Mutations in a minibinder against a Chromobacterium ricin B lectin domain-containing protein

The target was a ricin B lectin domain-containing protein from Chromobacterium.

Target sequence: MAFSSFPYFLTYSQNTAMGITANDSMSGSQLSLRQIQGNFLSLFNIDFENGVFGLATSGNQLVLDISELASGKPLVLKPYNSASMTQRWDFYTRPGFILNRQNPNLVIDNKDRGGNGSLIWLYEFNASPAQQWAFKPLTSAQRSELLFAEQA

Starting binder sequence: MAIRSDPRISRVAQAIIEAFLEQFPDDDEAKITGYRIREERNGVRYLTIRIVLSDGKTKSKTARL

The predicted pose of the binder on its target:
């Protein structure tokens, strides 16, 4: 199990200035679509082998998970649990989409194609723009800035 | 699934992304738009990563898993 050595923004393909963003750094936090610039709650380390997204500011202790394995239910942060299949995502089978490995018919979706503050939830795959994401890696300078901020 | 269990996926993905960052060091807006794994008949597997550069051009890099 290995998280990436540098974090990514999980950007919304319809507006790549925005991305999946934790509402706070606590277990049970929901996620919203927000501007990524300068936003540490928008940064995730990725375990590419297992498809796990760890919140960078949590040191990967909190990961993207679901509130309930059903369409129309919010994503939430939960403590990392390597035995949990709901914490594992598949972005290989349908490039541009992020499928839940426990139920691959359900994907990460931007509710109602909303803007800033819109809920990020699990939804039935429909190939719409609301379900399309691109990963933006930090530059070396941005990564150094992030590591400096985490020294506390 | 075999895709999910290969421990080399993380190492190879990072190597490809680092090569992109080195190849386009002035592009702060490049984005990863695709990760694809394919398996050939002989069992050899490849990871392809696709990026979109700030000017809209698409590039891909492929490496053996």
């Amino acid at each position: 199990m290995a998280f990436s050595s540098f974090p990514y923004f999980l950007t919304y393909s319809q507006n790549t200035a925005m991305g999946i963003t934790a509402n706070d750094s606590m277990s049970g936090s929901q996620l919203s679509l927000r501007q990524i610039q300068g936003n540490f709650l928008s940064l995730f380390n990725i375990d590419f082998e297992n498809g796990v997204f760890g919140l960078a500011t949590s040191g990967n202790q909190l990961v993207l998970d679901i509130s309930e394995l059903a369409s129309g239910k919010p994503l939430v942060l939960k403590p990392y649990n390597s035995a949990s299949m709901t914490q594992r995502w598949d972005f290989y089978t349908r490039p541009g989409f992020i499928l839940n490995r426990q139920n691959p018919n359900l994907v990460i979706d931007n509710k109602d194609r909303g803007g800033n503050g819109s809920l990020i939830w699990l939804y039935e795959f429909n190939a719409s723009p609301a379900q399309q994401w691109a990963f933006k890696p930090l530059t070396s300078a941005q990564r150094s800035e992030l590591l400096f901020a985490e020294q506390a | 699934m075999a895709i999910r269990s290969d421990p080399r996926i993380s190492r190879v993905a990072q190597a490809i992304i680092e090569a992109f960052l080195e190849q386009f060091p002035d592009d702060d807006e490049a984005k990863i738009t695709g990760y694809r794994i394919r398996e050939e008949r002989n069992g050899v597997r490849y990871l392809t990563i696709r990026i979109v550069l700030s000017d809209g051009k698409t590039k891909s890099k492929t490496a053996r898993l």

All structures and binding outcomes described here were computed, and none was measured.

The first variant carried the binder mutation Asp28Glu. Predicted binding to the target was greatly diminished by it. Asp28 lay in a loop against target Thr139, and with glutamate there the binder could not be placed reliably on the target. The charge was unchanged, so side-chain length or the shape of the loop probably mattered.

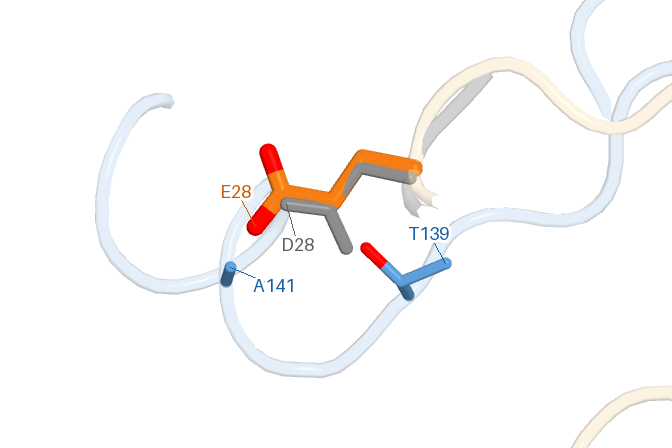
Asp28Glu near target Thr139 and Ala141, with the old side chain in gray, the new one in orange and target residues in blue. Only one of the repeated predictions is pictured each time, with dashes for its possible hydrogen bonds; some don't hold up in repeat predictions, and the text doesn't count them.

With Asp28Pro in place, the binder was predicted to fall far short of the starting design, still the best design so far. Again no trustworthy complex emerged. Proline restricts the backbone while glutamate lengthens the side chain, so the two results suggested that the loop beside target Thr139 suited aspartate's particular geometry.

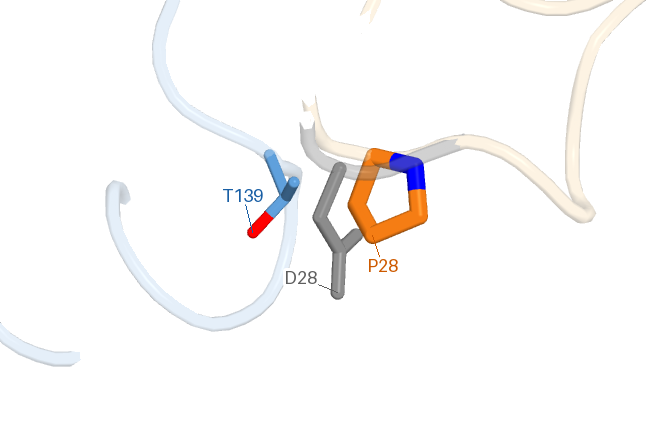
Asp28Pro laid onto the earlier design's pose, beside target Thr139.

With Gln14Tyr+Ile37Tyr, the binder ranked far below the starting design in predicted binding. Gln14, on the helix, had hydrogen-bonded to target Ser5 and Tyr8 and touched Phe6, while Ile37, on the first strand, had rested on target Tyr92. The variant had no convincing binding arrangement. Either bulky ring might have crowded the interface, but their effects could not be separated.

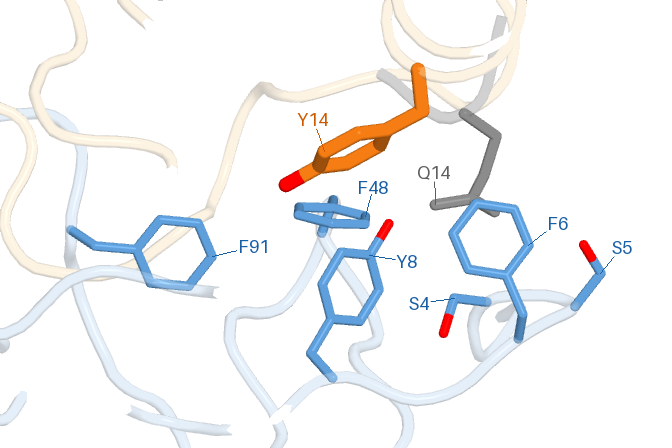
Gln14Tyr laid onto the earlier design's pose, near target Ser5, Phe6, Tyr8 and Phe48.

When Asp28Glu+Glu29Ser was included, the binder was expected to underperform the starting design badly. These loop mutations replaced the residue touching target Thr139 and the one forming a salt bridge with target Lys136, and the binder's position became uncertain. Asp28Glu had done similar damage alone, so this said little about the serine.

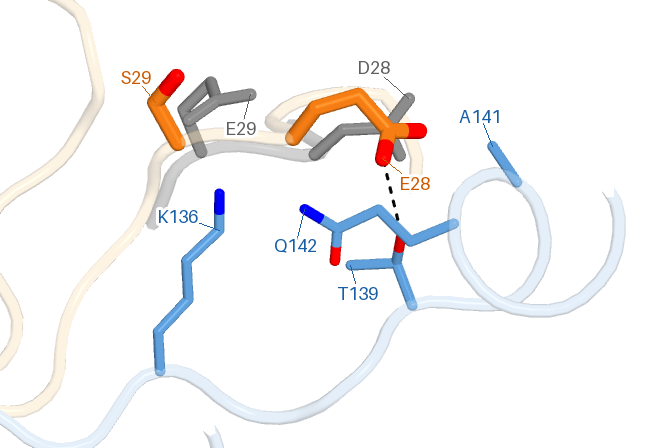
Asp28Glu+Glu29Ser with target Lys136, Thr139, Ala141 and Gln142.

Ala30Leu+Arg36Ile appeared strongly beneficial to predicted binding. In the binder's loop, Ala30 had hardly reached target Lys136 and Pro137, whereas leucine settled against Pro137. On the first strand, Arg36 had grazed target Tyr92 and Pro95, and isoleucine only grazed Pro95. Binder Ile32 also gained contact with target Tyr8. Added nonpolar packing against Pro137 was a plausible explanation, though neither mutation was tested alone. Both were carried forward in the new best design so far.

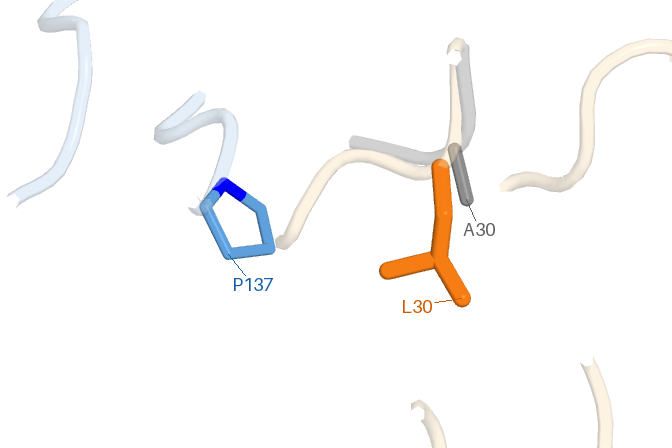
Ala30Leu beside target Pro137.

Next, Glu18Met+Thr33Leu was examined. Computed binding was sharply diminished relative to the best design so far. On the helix, methionine lay against target Phe6 as glutamate had. On the strand, Thr33 had only brushed target Pro95, Gly96 and Ala134, while Leu33 made a backbone-to-backbone hydrogen bond with Gly96. Elsewhere, binder Ile3 lost target Tyr92, binder Ile17 lost target Phe6, and binder Gln14 switched its hydrogen bond from target Ser5 to Tyr8. Binder Ser10 and Ile32 gained contacts, however, so this mixed picture did not clearly explain the drop.

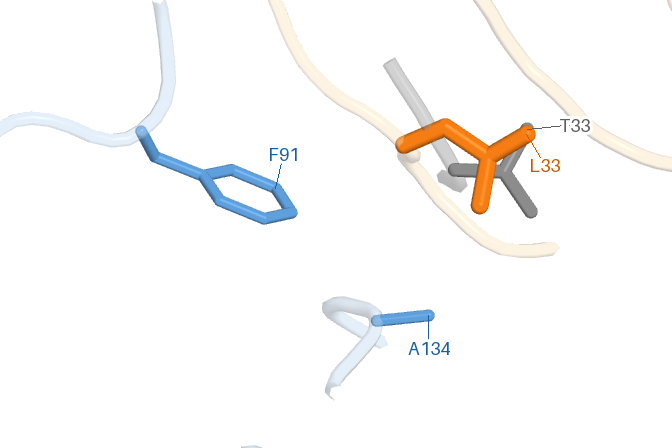
Thr33Leu with target Phe91 and Ala134.

With Ala13Val+Glu29Tyr in place, the binder was predicted to bind much more weakly than the best design so far. Ala13 on the helix had sat against target Phe48, and Glu29 in the loop had paired with target Lys136. No dependable complex was obtained. Branched valine might have fitted poorly where a methyl group met the ring, or tyrosine might have disturbed the loop.

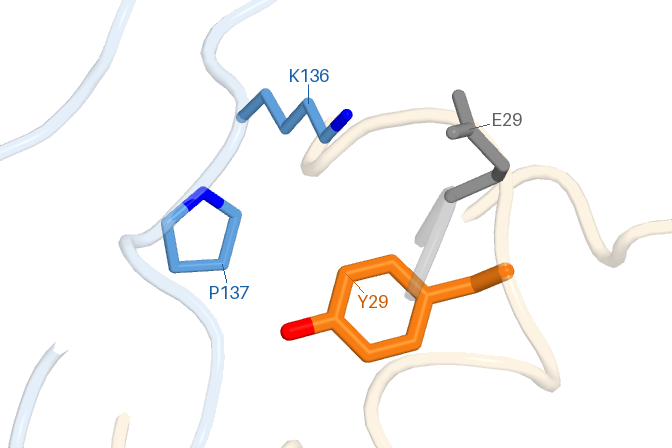
Glu29Tyr laid onto the earlier design's pose, near target Lys136 and Pro137.

With Tyr35Phe, the binder ranked above the best design so far in predicted binding. Both rings reached from the first strand into a cluster of target Phe48, Phe91, Tyr92 and Phe135. Only the hydroxyl was removed, which probably helped because burying a polar group among aromatic rings is costly without a good hydrogen-bond partner. Binder Asp28 also gained a hydrogen bond to target Thr139, and binder Ile32 gained packing against target Phe135. The mutation joined Ala30Leu+Arg36Ile in the best design so far.

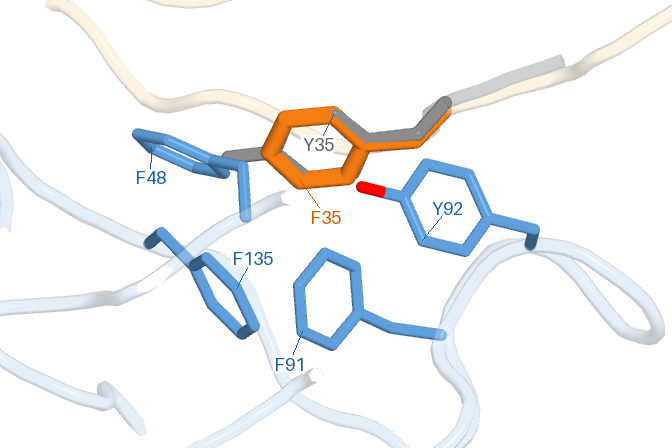
Tyr35Phe among target Phe48, Phe91, Tyr92 and Phe135.

When Ile32Tyr+Phe35Trp was included, the binder was expected to trail the best design so far by a wide margin. On the strand, Tyr32 kept the backbone hydrogen bond to target Phe135 and the packing against Tyr8 and Phe135, and also reached Pro137. Binder Trp35 met the same aromatic cluster as before, while binder Asp28 lost its hydrogen bond to target Thr139. These contacts offered little explanation, although the larger side chains may have strained the fit.

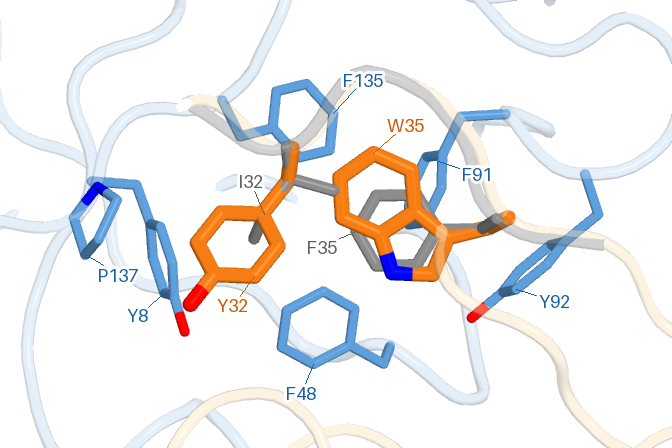
Ile32Tyr+Phe35Trp with target Tyr8, Phe48, Phe91, Tyr92, Phe135 and Pro137.

Ile9Val+Leu21Phe appeared detrimental to modelled binding compared with the best design so far. Both helix positions kept their partners: Val9 touched target Phe48 and Glu49 and added Tyr92, and Phe21 touched target Phe6 and Pro137. However, binder Glu18 lost its packing against target Phe6, binder Lys31 lost target Ala134, and the hydrogen bond to target Thr139 disappeared. The altered sizes may have shifted how the binder sat.

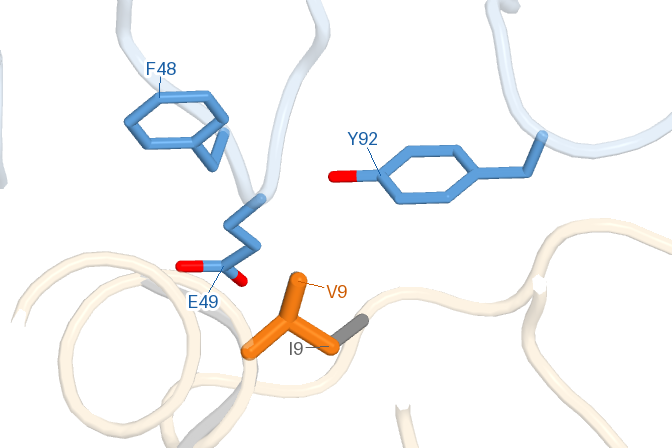
Ile9Val with target Phe48, Glu49 and Tyr92.

Glu29Ser was then examined alone. Predicted binding was essentially unaffected, and the best design so far was retained. The loop's salt bridge to target Lys136 gave way to a glancing contact, and binder Asp28 lost its hydrogen bond to target Thr139. Neither interaction seemed essential, perhaps because water competes well for such polar groups. This also pointed to Asp28Glu as the likelier cause of the earlier Asp28Glu+Glu29Ser result.

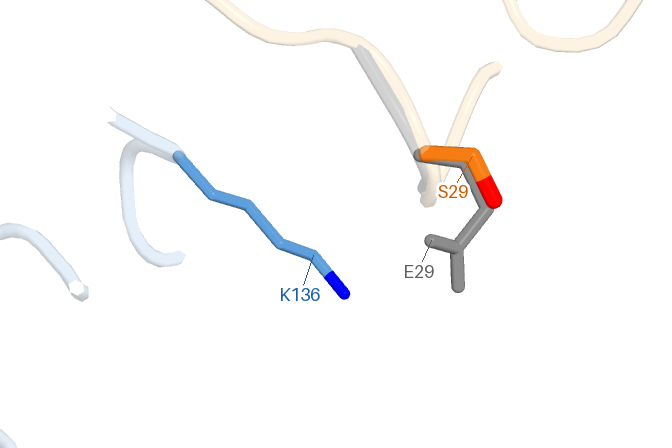
Glu29Ser beside target Lys136.

With Leu30Asp in place, the binder was predicted to underperform the best design so far severely. The loop leucine had covered target Pro137, and with aspartate no reliable binding position was found. A short, charged side chain is a poor partner for proline's nonpolar ring, which supported the idea that this position benefited from hydrophobic packing.

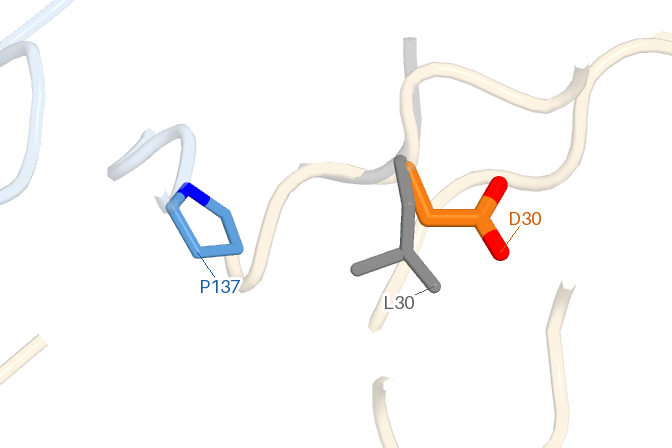
Leu30Asp laid onto the earlier design's pose, beside target Pro137.

With Ile17Val, the binder ranked alongside the best design so far in predicted binding, and the mutation was not kept. This helix position still touched target Phe6 and Tyr8 but exchanged Phe48 for Pro137. Binder Ile32 lost target Tyr8, while binder Gln14 and Asp28 gained hydrogen bonds involving backbone atoms, to target Ser5 and Gln142 respectively. The smaller branched side chain apparently preserved enough nonpolar contact.

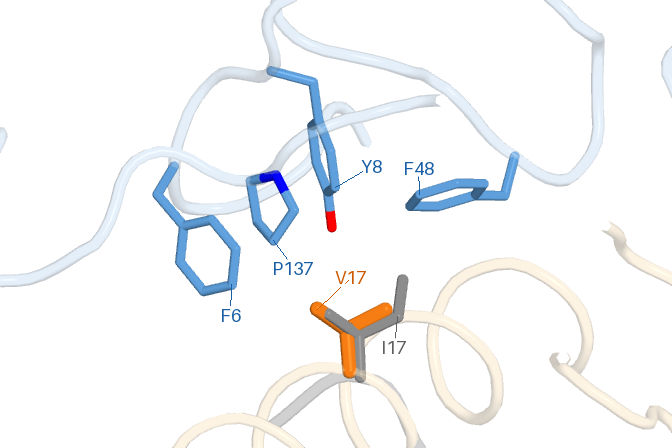
Ile17Val with target Phe6, Tyr8, Phe48 and Pro137.

When Met1Gln was included, the binder was expected to track the best design so far closely, and methionine was retained. The binder's first residue had only skimmed target Asp90 and Thr93, and glutamine made no consistent contact, so there was probably little to lose. The hydrogen bond to target Thr139 again vanished without evident cost.

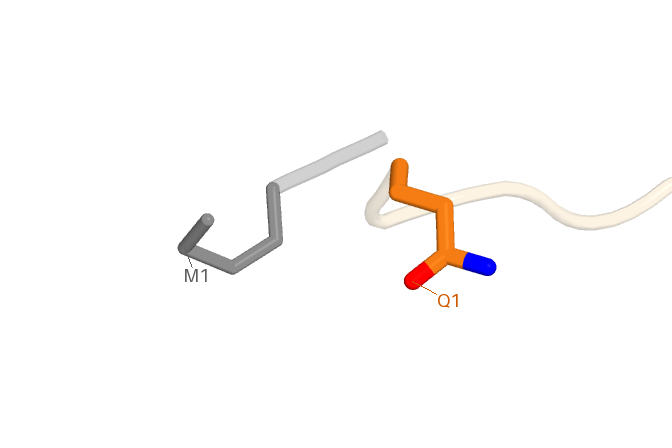
Met1Gln with the old binder laid onto the new pose and no target residue close enough to be drawn.

Ser10His appeared inconsequential for predicted binding and was not adopted. On the helix, serine had hydrogen-bonded to the backbone of target Glu49. Histidine bonded instead to the backbone of target Phe48 and lay against Ala2, Phe3, Asp47 and Phe48. Among other shifts, binder Ile9 reached target Tyr92, binder Gln14 traded target Phe6 for Phe48, and the hydrogen bond to target Thr139 was lost. Broader contact here brought no computed advantage over the best design so far.

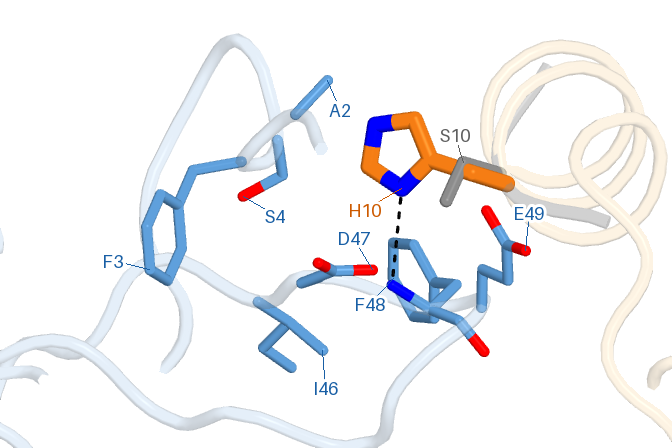
Ser10His near target Ala2, Phe3, Asp47, Phe48 and Glu49.

Next, Ile32Glu was examined. Predicted binding was greatly diminished relative to the best design so far. Ile32 had nestled against target Tyr8 and Phe135 while its strand backbone hydrogen-bonded to that of Phe135. The variant could not be positioned with confidence. Glutamate could in principle make the same backbone bond, so the likely problem was a charge placed against aromatic rings.

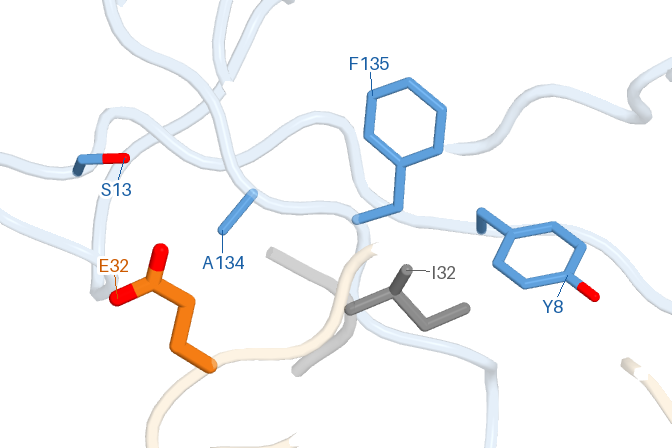
Ile32Glu laid onto the earlier design's pose, near target Tyr8, Ser13, Ala134 and Phe135.

The best design overall carried Ala30Leu+Tyr35Phe+Arg36Ile. It ranked far above the start in predicted binding, and its interface was modelled with confidence.

Final binder sequence: MAIRSDPRISRVAQAIIEAFLEQFPDDDELKITGFIIREERNGVRYLTIRIVLSDGKTKSKTARL

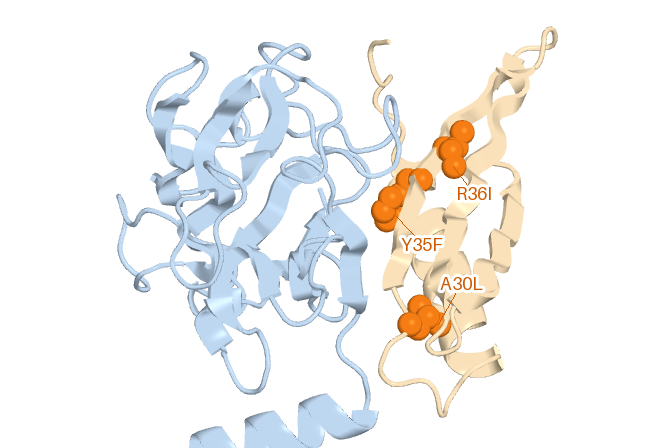
The whole final complex, with the target in pale blue, the binder in pale orange and side chains that differ from the start as orange spheres.

For this target, the predictions favored well-sized nonpolar side chains on a largely aromatic surface. Binder position 35 did better with phenylalanine than tyrosine among target Phe48, Phe91, Tyr92 and Phe135. Position 32 suited isoleucine, packed against target Tyr8 and Phe135 and paired with the Phe135 backbone. In the binder's loop, position 30 suited leucine against target Pro137, and position 28 suited aspartate beside target Thr139, although its hydrogen bond seemed dispensable. The helix covered target Phe6, Tyr8, Phe48 and Pro137, using Ile9, Ala13, Ile17 and Leu21 for nonpolar contact.

The predictions tolerated the single mutations tried at binder positions 1, 10, 17 and 29. They argued against acidic residues at 30 or 32, and against glutamate or proline at 28. Larger aromatic residues at 14, 21, 29, 32, 35 and 37 occurred only in double mutants that ranked lower, so they called for caution without being individually ruled out.